# Mutating a minibinder against the methyltransferase RsmD

The target is 16S rRNA (guanine(966)-N(2))-methyltransferase RsmD from Hyphomicrobiales.

Target sequence: MRIVGGDLRGRNLAAPKSQSIRPTTDRTRESLFNILSHGYPEALDGTRMLDLFAGTGAVGMEALSRGCRFALFVEQGVEGRGLIQTNIEALSLRGKAKIFRRDATHLGAAGTVAPFDFVFADPPYGKGLGERALRSAADGGWLVPGALVILEENIEAEPEPGADFELLEMRQFGETRMRFFRYS

Starting binder sequence: MADHLSKSERLRRLRRLRREYYAAAKEYRRAHGLPPGTKLTQSGDLAVDLAQLALKDAKYEEERR

In silico complex, binder last:
Amino acid sequence: MRIVGGDLRGRNLAAPKSQSIRPTTDRTRESLFNILSHGYPEALDGTRMLDLFAGTGAVGMEALSRGCRFALFVEQGVEGRGLIQTNIEALSLRGKAKIFRRDATHLGAAGTVAPFDFVFADPPYGKGLGERALRSAADGGWLVPGALVILEENIEAEPEPGADFELLEMRQFGETRMRFFRYS
Amino acid sequence: MADHLSKSERLRRLRRLRREYYAAAKEYRRAHGLPPGTKLTQSGDLAVDLAQLALKDAKYEEERR
């Protein structure tokens, strides 16, 4: 598993040992960031990125490589946080990355934490965790107006995160689908 | 968020955020019977972890300037 593009292109990412973490493939991550580079380049230009179900952190690490100035990795699991920490250290990202040990569906109020311009959520399949996490981020004040928010779910999901999330487009990757929203 | 603040205002904000983190960390250590200075990275406590995040975020923004 490796970073596909940007300043850290070709650098290795630590891989999970257990099956409880299913990393986004290099191919799927490449496709996502090609869409972002061509259709939403402002999302990668000095922005703050929120990785709500960070897992290995591959998406957030790619975002940092591609021009985001900061990434917050929301990850509740011990293995995932360990992988993210390993990658932060190996890639010299200590000033640009932080791990937030929290259930993404219950973020709480952001308080004085600056809000985020670019958000990615790839929850475990099933029971509406993605739309709940997006709701949590909105209600807690984690999102700037105009933020780009991407939710990956299985193709049977029909998430409804609320009227403050305007659907821009959808892209299908095998049995999963990414929805691109503008937060307002 | 702090992009519109003067340098002196940013330094005052940084000092305030540091004090808030120190206070949250001290209270957490007291409540859990931990020695002073115990590292609290990724503690799982919302108040501690948010205060640490806010402080790190403000430090990064200042270093970027």

Nothing here is measured in a lab: every structure and every outcome is a computer prediction.

## 1. R13K

The first change is R13K, and the binder's predicted hold on the target is neither tighter nor looser. Binder R13, in helix 1, only grazes target T112, and lysine finds no lasting partner. The swap keeps the positive charge and gives up very little contact, which probably explains the tie. The starting design remains the baseline, the design each mutant is built on and compared with.

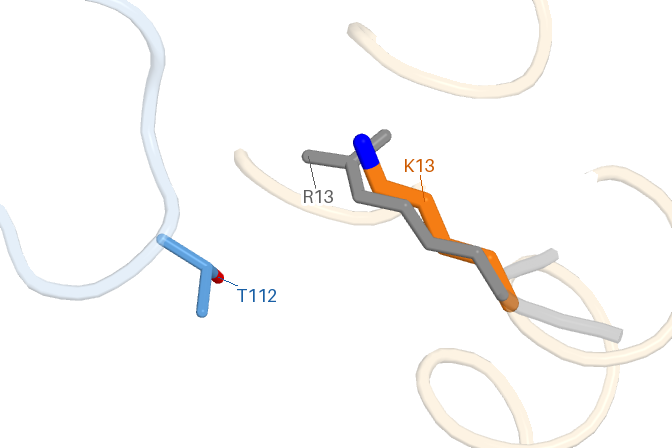
R13K near target T112, with the old side chain in gray, the new one in orange and the target in blue. The close-ups each come from a single predicted structure, whose polar contacts are dashed; the discussion ignores those that don't recur across predictions.

## 2. Y60E

Next comes Y60E, and predicted affinity worsens. In helix 2, binder Y60 lies against target R69, G95 and K96 and hydrogen-bonds to the R69 backbone. With glutamate there, the binder cannot be placed reliably. An acid might look suitable beside arginine and lysine, but the result suggests that this patch prefers a broad ring to cover it. The baseline keeps Y60.

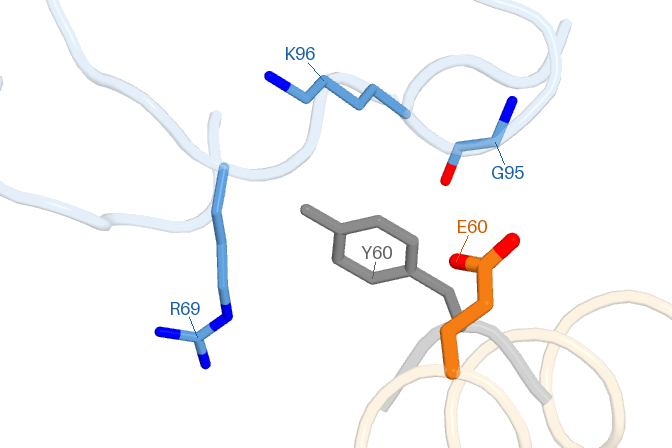
Y60E laid onto the earlier design's pose, with target R69, G95 and K96.

## 3. L53I

With L53I, the modelled complex seems more tightly bound. Binder L53, in helix 2, contacts target L72, K98, V113 and W142, while isoleucine settles against L72, F100 and V113. Contacts also appear elsewhere: binder L17 meets target T112, binder L46 meets target F100, and binder A54 meets target V113. Binder Y60 loses its hydrogen bond to the target R69 backbone.

Isoleucine is the same size as leucine but branches closer to the backbone, a shape that may seat the helix better on this hydrophobic patch. L53I joins the baseline.

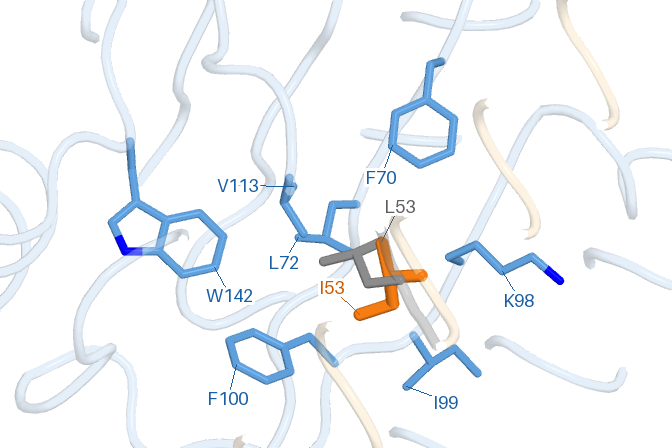
L53I among target F70, L72, K98, I99, F100, V113 and W142.

## 4. D57E

For D57E, predicted affinity shows a large improvement over the baseline. Binder D57, one helical turn beyond I53, already forms a salt bridge with target R48. Glutamate keeps that bridge and also rests against target F70, while binder I53 picks up target K98. The extra methylene group plausibly lets one side chain pair its charge and cover part of an aromatic ring at the same time. D57E is carried forward.

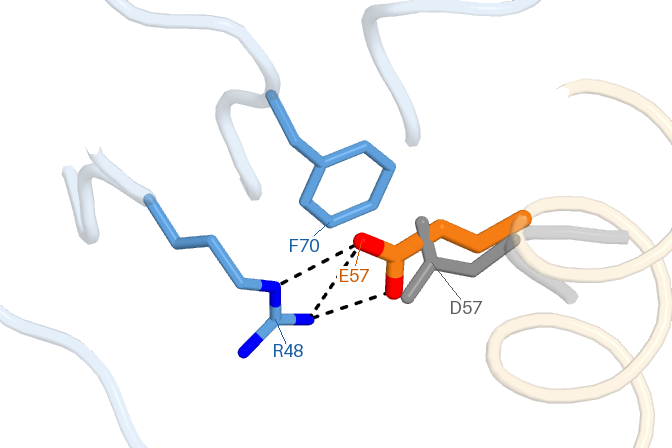
D57E beside target R48 and F70.

## 5. S43T and L46P

S43T and L46P arrive together, and the predicted hold is tighter. Binder position 43, in the loop before helix 2, only brushes target R101 as either serine or threonine. Binder position 46, at the beginning of that helix, touches target F100 and R102 as either leucine or proline.

These unchanged contacts do not explain the gain. Proline restricts the backbone and could steady the start of the helix, but neither mutation is tested alone, so neither can take the credit. Both enter the baseline.

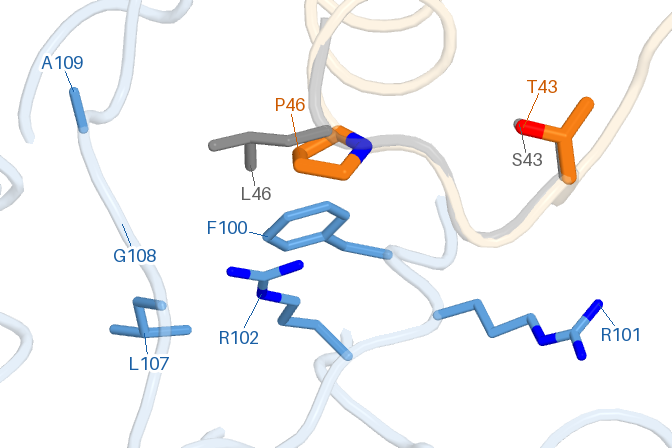
S43T and L46P with target F100, R101, R102, L107, G108 and A109.

## 6. L50F and E57D

The next mutant combines L50F and E57D, and predicted affinity worsens sharply. Binder L50, in helix 2, nestles among target F100, A110, V113 and W142, while binder E57 engages target R48 and F70. The mutant has no dependable placement. Phenylalanine may crowd the leucine's site, and aspartate undoes a large earlier gain, so the cost of L50F itself is unknown. Neither mutation is kept.

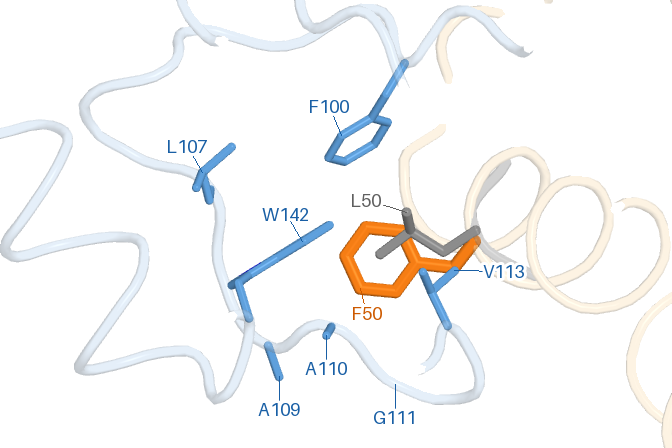
L50F laid onto the earlier design's pose, with target residues including F100, A110, V113 and W142.

## 7. I53F and E57L

With I53F and E57L, the modelled complex seems far more loosely bound. In the baseline, binder I53 fits against target L72, K98, F100 and V113, and binder E57 pairs with target R48. The mutant sits differently on the target, and neither new side chain keeps a contact. Added bulk at 53 and lost charge at 57 could both contribute. The baseline stands.

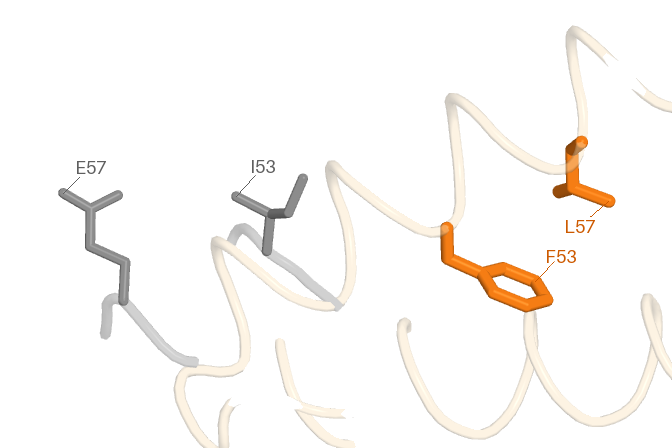
I53F and E57L, with the old binder laid onto the new pose and no target residue near enough to draw.

## 8. D3R

For D3R, predicted affinity shows no real departure from the baseline. Binder position 3 lies in the N-terminal loop, where neither aspartate nor arginine holds on to the target. Even a charge reversal seems to matter little without a partner. D3 stays.

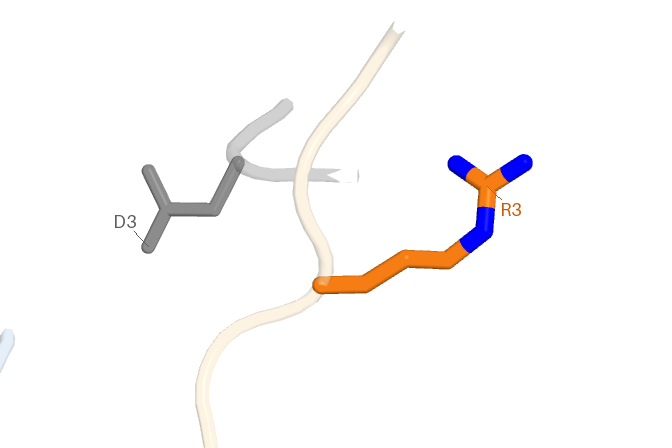
D3R, with the old binder laid onto the new pose and no target residue within drawing range.

## 9. Y22K

The change is now Y22K, and the expected hold is about the same. Binder Y22, in helix 1, makes no persistent contact with the target, and neither does lysine. The contrast with binder Y60 suggests that a tyrosine's value depends on what it faces. Y22K is left out.

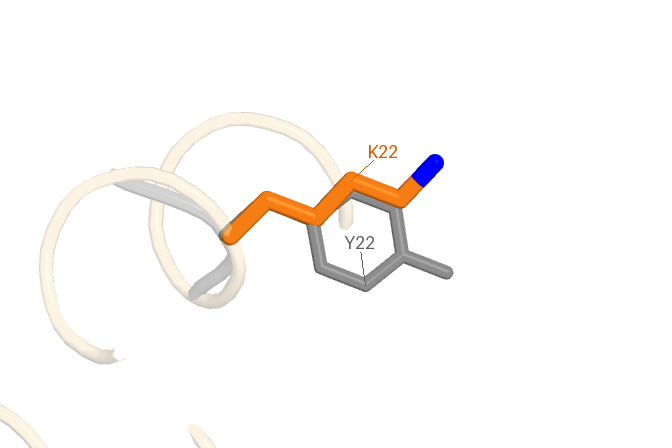
Y22K, with no target residue close enough to show.

## 10. Q42R

Next is Q42R, and predicted affinity falls steeply. From the loop between the helices, binder Q42 hydrogen-bonds to target R81, lies against target I99 and makes a backbone hydrogen bond with target R101. With arginine, no convincing arrangement of the complex emerges. A longer, positive side chain probably fits poorly where a neutral amide meets the positive R81. The baseline retains Q42.

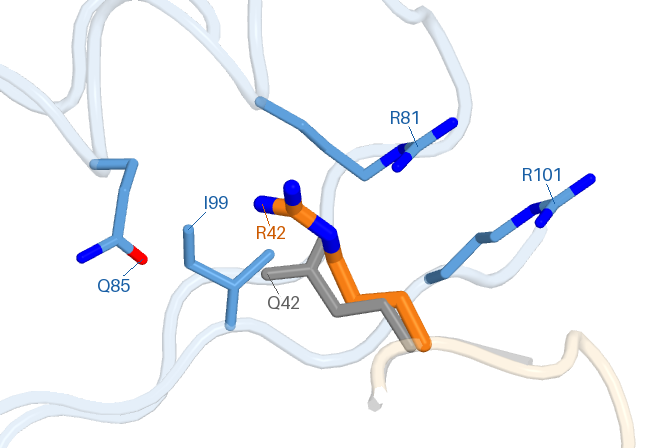
Q42R laid onto the earlier design's pose, with target R81, Q85, I99 and R101.

## 11. E57M

With E57M, the computed complex seems more loosely bound. Binder E57 supplies both a salt bridge to target R48 and contact with target F70. Methionine is long and often sits well against aromatic rings, yet it keeps neither partner, and the binder adopts a different pose. Length without negative charge appears insufficient, and E57 stays.

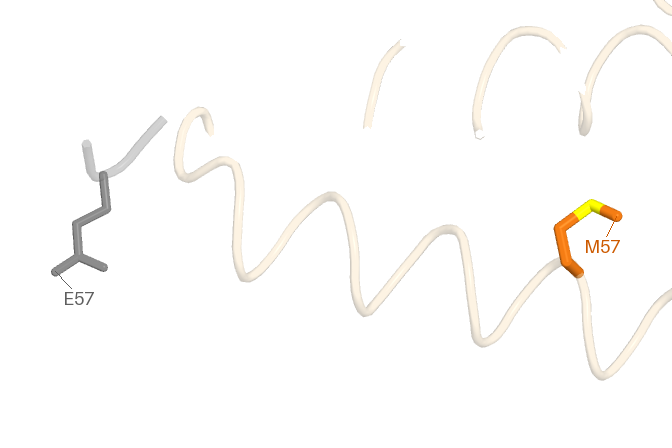
E57M, with the old binder laid onto the new pose and no target residue near enough to show.

## 12. Y60L

For Y60L, predicted affinity declines from the baseline. Binder Y60 now covers target G95 and K96, whereas leucine reaches only G95. Glycine has no side chain, so the surface there may suit a flat ring better than a short, branched group. That reading also fits the loss with glutamate. Y60 is retained.

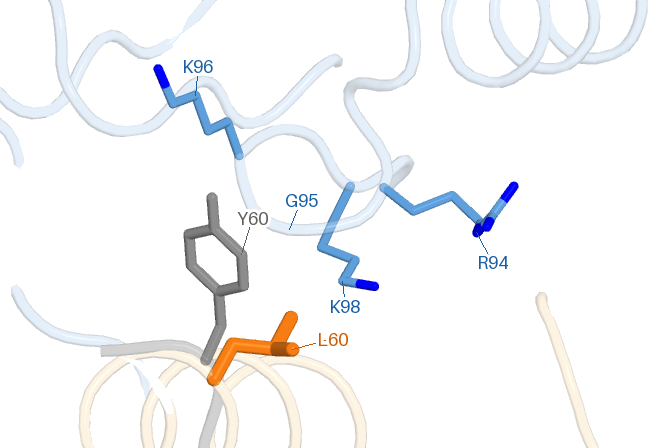
Y60L beside target R94, G95, K96 and K98.

## 13. Q42L

Here the change is Q42L, and the predicted hold is looser. Leucine keeps none of the glutamine's contacts with target R81, I99 and R101. The pose shifts, separating binder P46 from target R102 and binder D49 from target F100.

Leucine is close to glutamine in size, but its side chain cannot hydrogen-bond. Together with Q42R, this suggests that a neutral, polar group pins the loop and helps position the adjoining helix. The baseline is unchanged.

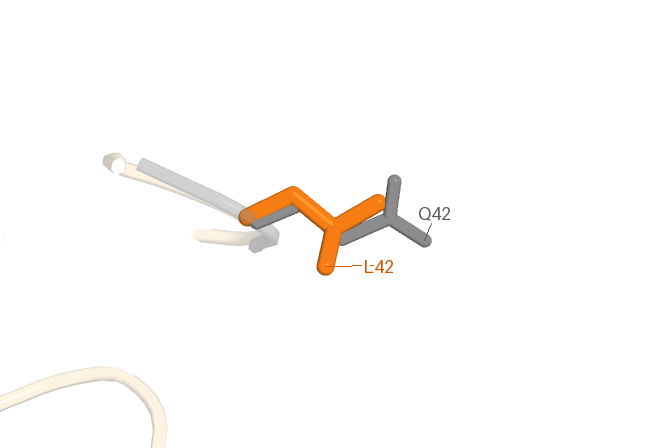
Q42L, with the old binder laid onto the new pose and no target residue close enough to draw.

## 14. G44Q

The next mutant carries G44Q, and expected affinity worsens. Binder G44, in the same loop, only skims target R101 and R102. Glutamine lies against R101 and hydrogen-bonds to it, but binder Q42 loses its contacts with target R81, I99 and R101.

The new interaction appears to cost more than it brings, perhaps because the loop needs glycine's small size or backbone freedom to position Q42. G44 remains.

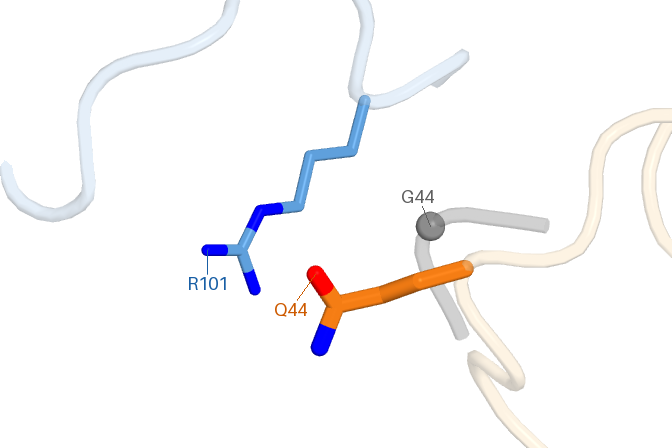
G44Q next to target R101.

## 15. K39E and E61W

With K39E and E61W, the modelled complex seems much more loosely bound. Binder loop position 39 has no stable target partner before or after. Binder E61, late in helix 2, forms a salt bridge with target R69, while tryptophan makes no lasting contact and the pose changes. Losing the bridge is a likely cause, although an effect of the charge reversal at 39 cannot be excluded. Both mutations are dropped.

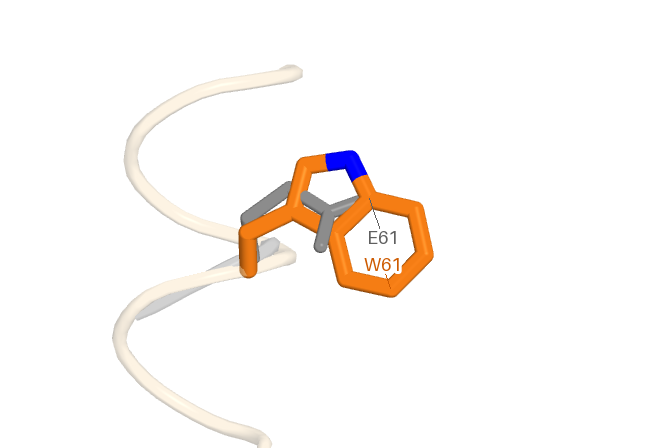
E61W, with the old binder laid onto the new pose and no target residue within drawing range.

## 16. E57L

For E57L alone, predicted affinity falls below the baseline. The glutamate's contacts with target R48 and F70 disappear, and the binder takes another pose. As with methionine, a hydrophobic side chain seems unable to replace the charge pair. The loss is smaller than in mutant 7, suggesting that I53F adds harm of its own there. The baseline keeps E57.

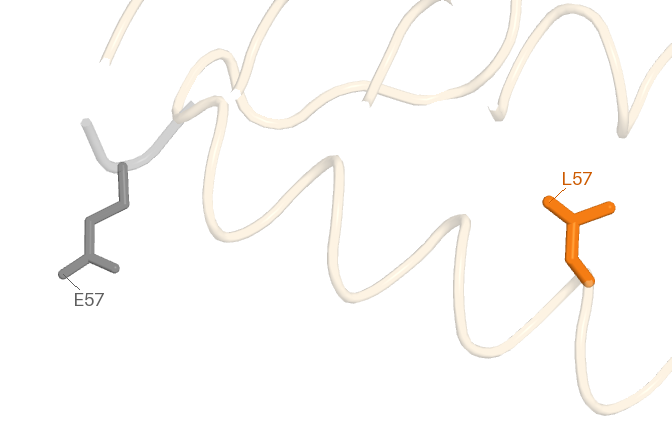
E57L, with the old binder laid onto the new pose and no target residue near enough to appear.

## 17. E20R

This time the change is E20R, and the computed hold is neither tighter nor looser. Binder E20, in helix 1, just reaches target T112, and arginine lies more fully against it. That added contact, apparently at the margin of the interface, brings no clear benefit. E20R is not carried forward.

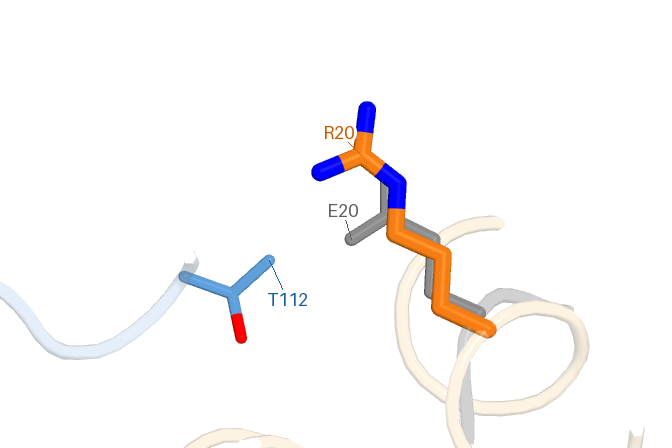
E20R beside target T112.

## 18. I53L

Next comes I53L, and predicted affinity worsens greatly. Leucine keeps the isoleucine's contacts with target L72, K98 and F100 but loses target V113, while binder M1 gains a contact with target A114.

The direction agrees with mutant 3, though the effect is larger. The mutations adopted since then may make the fit more dependent on isoleucine's shape, but the contacts alone do not explain the size. I53 stays.

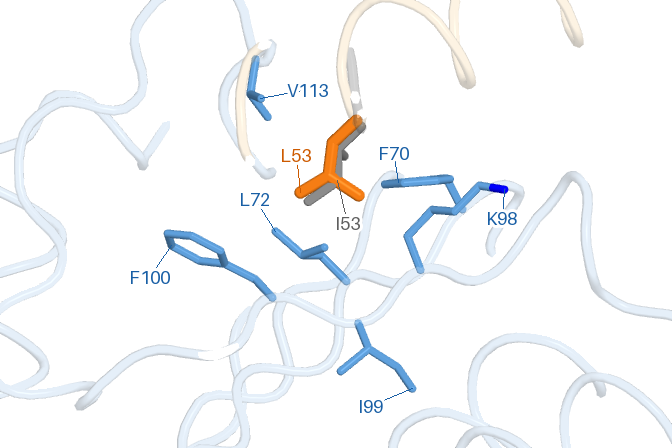
I53L among target F70, L72, K98, I99, F100 and V113.

## What this target wants from a binder

The best design carries S43T, L46P, L53I and D57E. Its predicted binding is far better than that of the starting design, and its interface is modelled with confidence.

Final binder sequence: MADHLSKSERLRRLRRLRREYYAAAKEYRRAHGLPPGTKLTQTGDPAVDLAQIALKEAKYEEERR

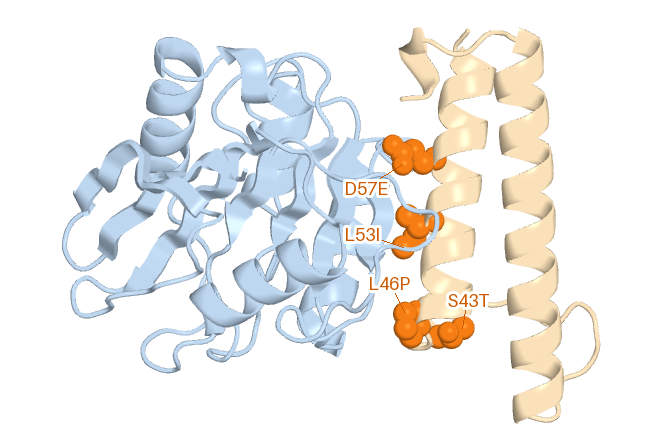
The whole final complex, with the target in pale blue, the binder in pale orange and the side chains that differ from the start as orange spheres.

The predictions favor a helix that lays a closely fitted hydrophobic face on target L72, F100, V113 and W142. Binder L50 and I53 form its center, flanked by P46, D49 and A54, and binder L17 reaches target T112 from helix 1. Shape matters at position 53, where isoleucine beats leucine in both comparisons. Phenylalanine at 50 or 53 fares badly, although each is seen only in a double mutant.

Farther along the helix, the predictions favor acids facing the target's arginines. Binder position 57 does best with glutamate, which reaches both target R48 and F70, and worse with aspartate, methionine or leucine. Binder E61 pairs with target R69, though its contribution is never isolated. Between them, binder position 60 prefers tyrosine to leucine or glutamate for covering target G95 and K96.

In the binder's loop, the favored arrangement is glutamine at 42, bonded to target R81 and R101, with glycine at 44 and the pair T43 and P46 leading into the helix. The predictions argue against arginine or leucine at 42, and against gaining a nearby contact at that glutamine's expense. The swaps at binder positions 3, 13, 20 and 22, which touch the target lightly or not at all, leave predicted affinity about where it is.